# Design review: a minibinder against a Sphingomonas response regulator

The starting design was an 86-residue minibinder that laid a four-stranded sheet against a response regulator from Sphingomonas. The target sequence may represent a single domain of that protein.

Target: MTMVPVRTNPQIALVDGDPAVRHARQLLLRAEGFNVRAYASAPSLLADPLARASACILAEVAMPEIGGVEVLRSLRRMGWAGGAILLADAPTELLAAEAKALGFVLLVPRDLPDRTLIEAIRLAMAEPAR

Starting binder: MSELERLAREIARRAVELLEEGKRDEAASYLARRAKDFPAGAKVEVYIYDENGKASALITVRRGSSRLLVYWSSSGLIIVAERRRR

Folding the sequences together gives this model.
């Protein structure tokens, strides 16, 4: 038996409480060739070790109980080093500053065009600078 | 600010100005022409969006281990992100 390397599509973890948005993004990202793990809540993402295998996390900032910034902070504490995209209805400079302290992260509006979101994700998947 | 970032910002802003004036064909032609102003070895992609009064442009530049993204929107949103590998 010849060992053949498993083809690996990069994995994205996506958390958003809105099921229609979550589903639409899953379809978009899968069409672009990503493996996607989608979560309806921050606690479910944080409880799943397989989410931490992701090269990029997409997280809504405004979620019940635990928002996207705290998700990212928790993942960094767990040693996750990937890039993050934080989605907000109205990104602010204060929010951006809080996020920047957490390594590579882009704070973008929820209505970012699909192509721009895809390219932001591809940039976030680049190996981070130390 | 890197030279690549400065050029991409200028090009994206000008494309959005043309889109705001209703000059979609001119914006596309401008982007195609200015994409050639990037250094040899740079892989440049350009995109425009023009819908419901909102105009935006996206420029991505890859050169060696560097990746640059510049997004410019008529709503005032500007996203500039760059990563490098060693």
């Amino acid at each position: 038996m010849t060992m053949v390397p498993v083809r690996t599509n990069p994995q994205i973890a996506l958390v958003d409480g809105d099921p229609a948005v979550r589903h639409a993004r899953q379809l978009l990202l899968r069409a672009e060739g990503f493996n996607v793990r989608a979560y309806a809540s921050a606690p479910s993402l944080l409880a799943d070790p397989l989410a931490r295998a992701s090269a990029c996390i997409l997280a809504e900032v405004a979620m019940p109980e635990i928002g996207g910034v705290e998700v990212l902070r928790s993942l960094r504490r767990m040693g996750w080093a990937g890039g993050a995209i934080l989605l907000a209805d109205a990104p602010t400079e204060l929010l951006a500053a809080e996020a920047k302290a957490l390594g590579f992260v882009l704070l973008v509006p929820r209505d970012l065009p699909d192509r721009t979101l895809i390219e932001a994700i591809r940039l976030a998947m680049a190996e981070p600078a130390r | 600010m890197s030279e690549l970032e400065r050029l991409a910002r200028e090009i994206a802003r000008r494309a959005v100005e043309l889109l705001e004036e209703g000059k979609r064909d001119e914006a596309a032609s401008y982007l195609a022409r200015r994409a050639k102003d990037f250094p040899a070895g740079a892989k440049v992609e350009v995109y425009i969006y023009d819908e419901n009064g909102k105009a935006s442009a996206l420029i991505t530049v890859r050169r060696g281990s560097s990746r640059l993204l510049v997004y410019w929107s008529s709503s005032g949103l500007i996203i500039v992100a760059e990563r490098r590998r060693r």

Binder strands 2 and 3 covered a target helix, with L58, T60, R67, L69 and Y71 spread along the stretch from target L112 to L123. On strand 4, L77, I79 and A81 met target strand residues P109, V108 and L106, while R83 hydrogen-bonded to the backbone of target L123 and A124. On strand 1, Y47 and Y49 rested against target R115 and P113, and E45 lay near the similarly charged target E119. Binder K54 formed a salt bridge with target D111.

All structures and binding effects described here were predicted by computation, with no experimental measurement. Each step altered the parent sequence, meaning the best design up to that point, and was compared with it.

## 1. Y47->D

Y47->D, on strand 1, was predicted to be deleterious. The tyrosine had lain against target R115, whereas aspartate hardly reached it. Although its charge complemented the arginine, the short side chain probably could not make up for the surface the ring had covered.

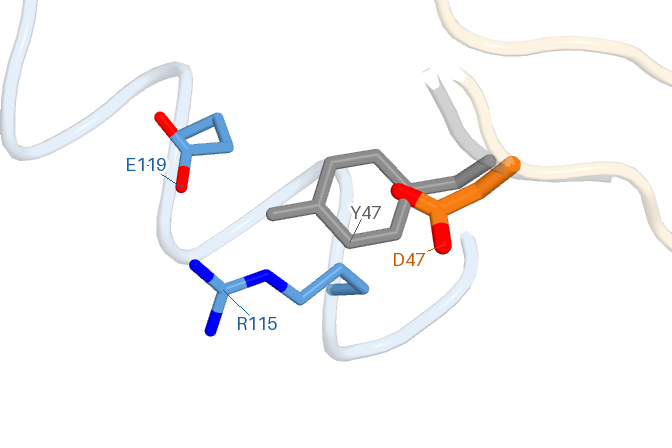
Y47->D beside target R115 and E119, with the old side chain in gray, the new one in orange and target residues in blue. Here and below, any dashes link polar atoms that lie close in one sampled model; the discussion ignores those that don't recur across predictions.

## 2. L58->F

With L58->F on strand 2, predicted affinity decreased sharply. Leucine had contacted target R115, T116 and E119. The phenylalanine variant sat in a different pose, with the ring away from R115 and reaching A120 and L123 as well as T116 and E119. The original space against the helix may have been too tight for it.

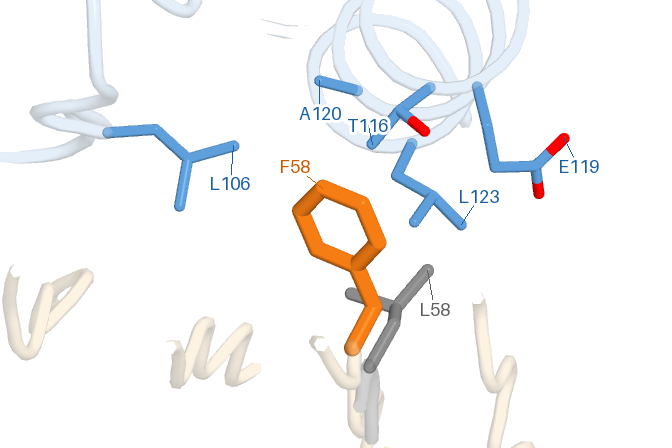
L58->F with target L106, T116, E119, A120 and L123, the old binder overlaid on the new pose.

## 3. K54->R

The strand 2 replacement K54->R was computed to be unfavorable. Both side chains formed a salt bridge with target D111, so the contacts did not explain the difference. Preserving a charge pair was not enough to preserve predicted affinity.

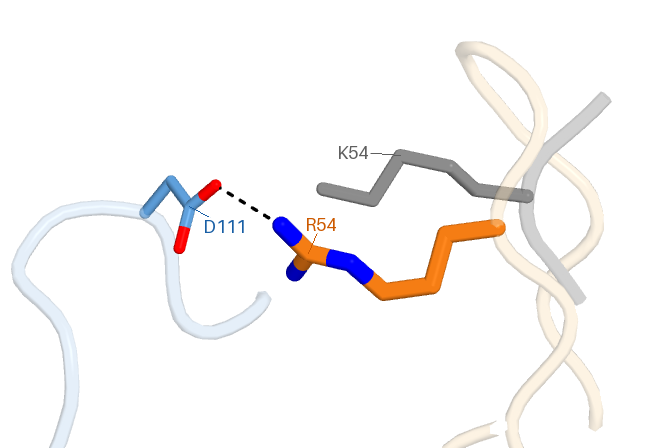
K54->R beside target D111.

## 4. Y47->K/E82->M/R84->K

Together, Y47->K/E82->M/R84->K were predicted to destabilize the complex. The pose changed, and position 47 exchanged its contact with target R115 for a salt bridge to E119. On strand 4, E82 had only grazed target F104 and L123, and methionine made similarly faint contacts around F104. Loop position 84 had no lasting contact in either form.

No single replacement could be blamed, but a new salt bridge had not been enough to carry the set. The starting design remained the parent sequence.

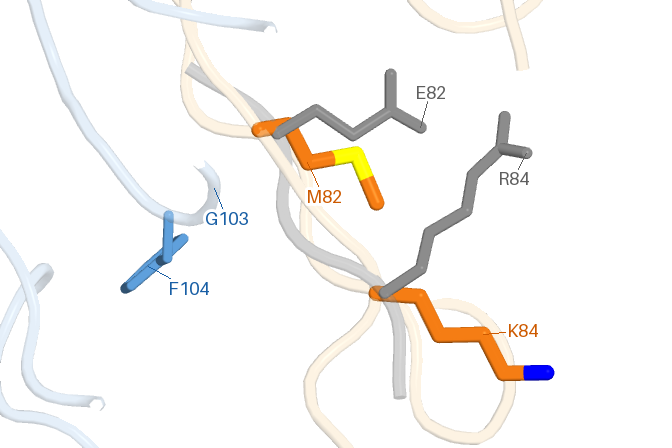
E82->M/R84->K with target G103 and F104, the old binder overlaid on the new pose.

## 5. I79->L

Predicted affinity increased with I79->L on strand 4, and this variant became the parent sequence. Leucine kept the contact with target V108 and added L112. It branches farther from the backbone than isoleucine, which may have let it span these two hydrophobic residues. Along the same strand, binder R83 moved from target F104 to V105 and lost its hydrogen bond to the A124 backbone.

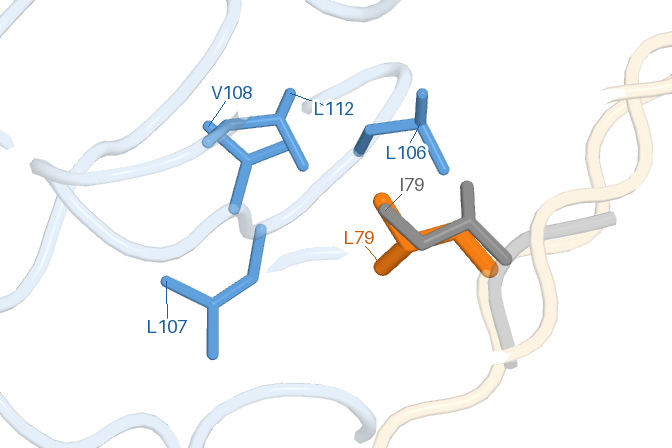
I79->L among target L106, L107, V108 and L112.

## 6. Y47->R

Y47->R was computed to be strongly unfavorable. The binder could no longer be placed reliably on the target, so no new contacts could be read. Removing the ring that lay on target R115 and putting a like charge there was a plausible cause. Since aspartate had also fared poorly, the loss of aromatic packing may have mattered more than the sign of the charge.

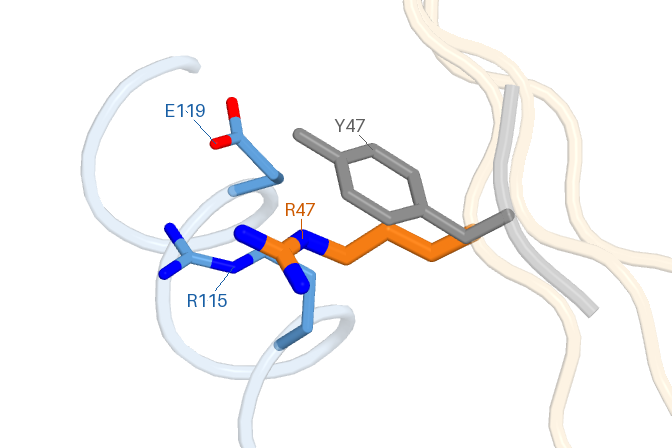
Y47->R near target R115 and E119, the variant superimposed on the earlier pose.

## 7. R67->P

On strand 3, R67->P was predicted to destabilize the complex severely. Arginine had rested on target L123, and the proline variant had no well-defined binding position. Proline lacks a backbone amide hydrogen and fits poorly in most strands, so it may have distorted the sheet as well as removing a contact.

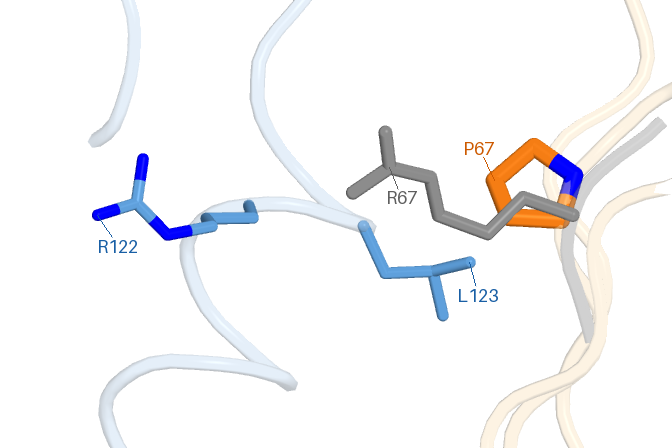
R67->P near target R122 and L123, the variant superimposed on the earlier pose.

## 8. V80->L

A large decrease in predicted affinity followed V80->L on strand 4. Valine only brushed target L106, and leucine did little more at V105 and L106, yet the binder shifted. Binder Y47 and Y49 came away from target R115 and P113.

New salt bridges from binder E5 and R9 to target K100 and E93 did not compensate, nor did the separation of binder E45 from target E119. The extra bulk may have acted indirectly, by altering packing within the binder.

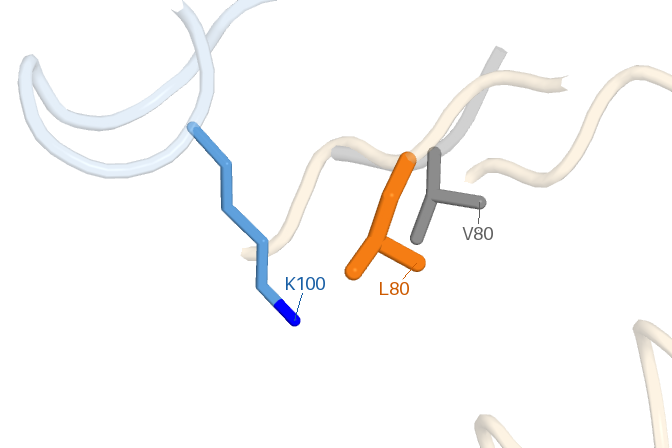
V80->L with target K100, the old binder overlaid on the new pose.

## 9. Y47->W/E51->Y/N52->R

The combination Y47->W/E51->Y/N52->R was computed to be strongly favorable, and all three replacements joined L79 in the parent sequence. Tryptophan kept the contact with target R115 and extended to E119.

Positions 51 and 52, at the end of strand 1 and in the following loop, had previously made no consistent contact. Y51 now lay across target loop residues D111, L112 and P113, hydrogen-bonding to D111 and the L112 backbone, while R52 formed a salt bridge with D111. Elsewhere, binder L79 gained target P109, binder R83 gained A124, and binder Y71 lost L112.

Trading an acid for a ring and adding a positive charge plausibly suited this partly acidic, partly hydrophobic loop. This step alone could not divide the credit among the three replacements.

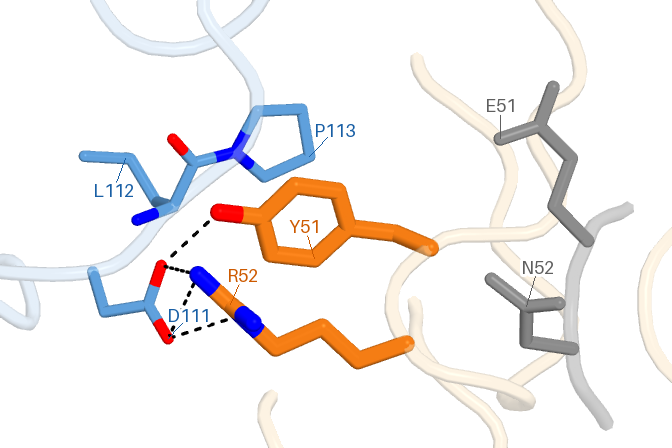
E51->Y/N52->R with target D111, L112 and P113, the old binder overlaid on the new pose.

## 10. R85->L

R85->L, near the binder's C terminus, was predicted to be neutral and was not kept. Arginine had leaned on target A126, which leucine scarcely reached. That peripheral contact apparently contributed little.

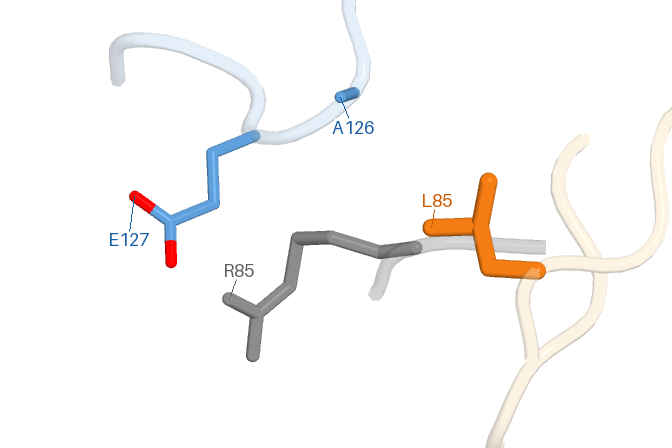
R85->L beside target A126 and E127.

## 11. S65->R

Predicted affinity was essentially unchanged by the loop replacement S65->R, and the parent sequence kept serine. S65 had no persistent target partner, and arginine only skimmed target E127. The opposite charges came close without forming a steady salt bridge, which may explain the lack of effect.

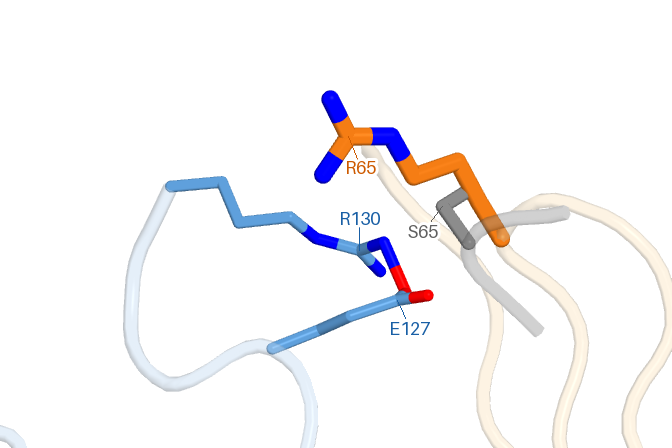
S65->R near target E127 and R130.

## 12. Y49->L

Y49->L, on strand 1, was predicted to be beneficial and was carried forward. In the parent sequence, tyrosine had contacted target P113 and R115 and hydrogen-bonded to T116; leucine retained only R115. Binder L79 regained target L112 as binder Y51 released it, and R52 packed less closely against target D111 while keeping its salt bridge.

The contacts, mostly losses, did not readily explain the result. One possibility was that a smaller side chain let the sheet settle more comfortably against the target.

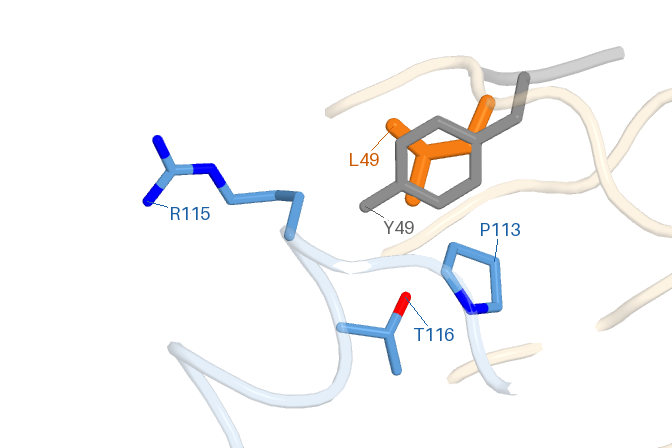
Y49->L beside target P113, R115 and T116.

## 13. L58->Q

L58->Q was predicted to be highly deleterious. Glutamine hydrogen-bonded to target T116 but gave up leucine's contacts with R115 and E119. Binder W47 also lost target E119, and several contacts on strands 3 and 4 were rearranged. Taken with the phenylalanine result, this suggested that the site needed both the hydrophobicity and the size of leucine.

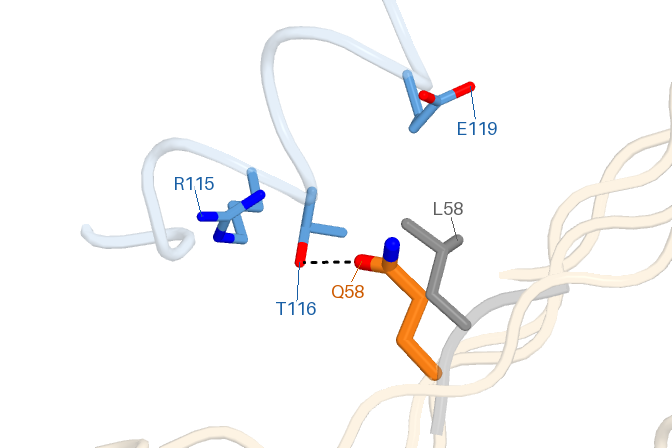
L58->Q against target R115, T116 and E119.

## 14. R67->E

Predicted affinity decreased steeply with R67->E. In this parent sequence the arginine lay against target E127, and after the charge reversal no dependable binding arrangement emerged. Glutamate may have been repelled by target E127 and E119. Both it and the earlier proline also removed a long, positively charged side chain, which could have been a shared cause.

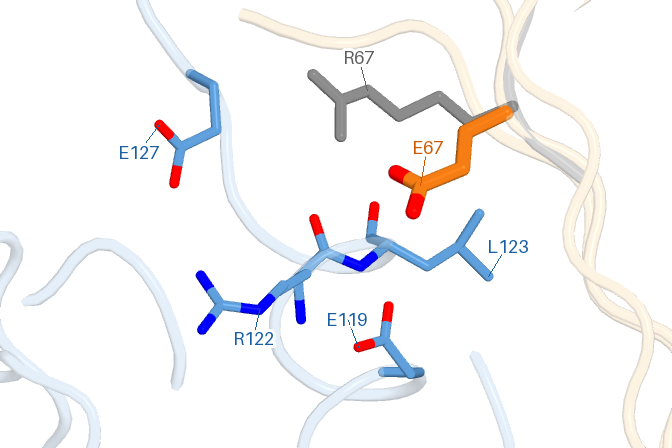
R67->E near target E119, R122, L123 and E127, the variant superimposed on the earlier pose.

## 15. L69->Y

The strand 3 replacement L69->Y was computed to be very unfavorable. Leucine had fitted against target E119 and A120, whereas the placement of the tyrosine variant was uncertain. As with phenylalanine at position 58, a ring was probably too bulky where the sheet pressed against the helix.

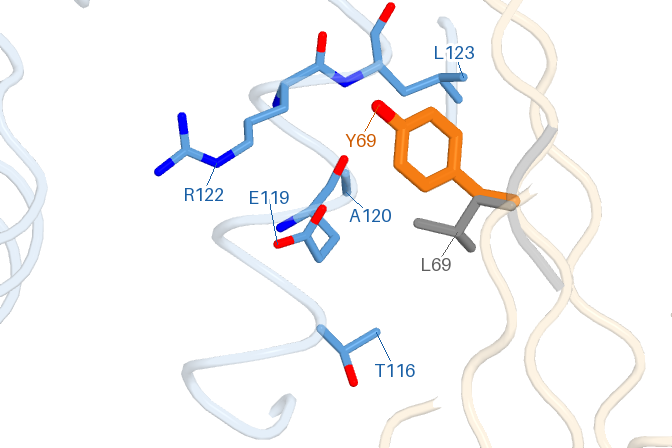
L69->Y with target T116, E119, A120, R122 and L123, the variant superimposed on the earlier pose.

## 16. Y51->E

Y51->E, which restored the starting residue, was predicted to destabilize the complex greatly. Tyrosine had covered target D111 and P113 and hydrogen-bonded to D111. Glutamate made only glancing contact with P113 and may have been repelled by D111.

This reversal isolated one replacement from step 9 and showed that Y51 mattered to predicted affinity in this background. The separate contributions of W47 and R52 remained unresolved.

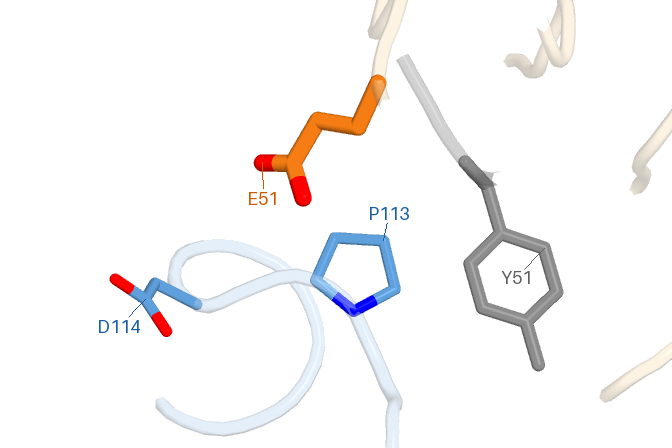
Y51->E near target P113 and D114, the old binder overlaid on the new pose.

## The final design and the target's preferences

The best design came from step 12. It carried Y47->W/Y49->L/E51->Y/N52->R/I79->L and was computed to be far more favorable than the start, with a confidently modelled interface.

Final binder: MSELERLAREIARRAVELLEEGKRDEAASYLARRAKDFPAGAKVEVWILDYRGKASALITVRRGSSRLLVYWSSSGLILVAERRRR

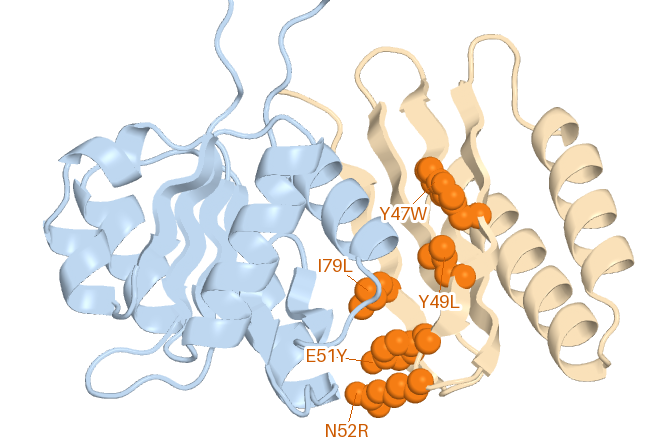
The final complex, with the target in pale blue, the binder in pale orange and side chains that differ from the start as orange spheres.

The predictions favored a sheet with medium-sized aliphatic side chains at its centre: L58 and L69 against the target helix around T116, E119 and A120, and L79 against target V108 and L112. Binder Y71, L77, A81 and R83 filled out the interface but were never varied.

Along strand 1, they favored an aromatic residue at position 47 over target R115, leucine rather than tyrosine at 49, and tyrosine at 51 against target D111 and P113. Positive side chains appeared to suit the acidic margins, with binder R52 at target D111 and binder R67 at target E127. Lysine was preferred to arginine at 54, although its salt bridge was absent from the final interface. The replacements at loop positions 65 and 85 made little difference.

The predictions argued against rings at binder positions 58 and 69, glutamine at 58, charge at 47, acids at 51 and 67, proline at 67, and extra bulk at 80. A new salt bridge or hydrogen bond did not raise predicted affinity when it came at the expense of packing on the target helix around R115.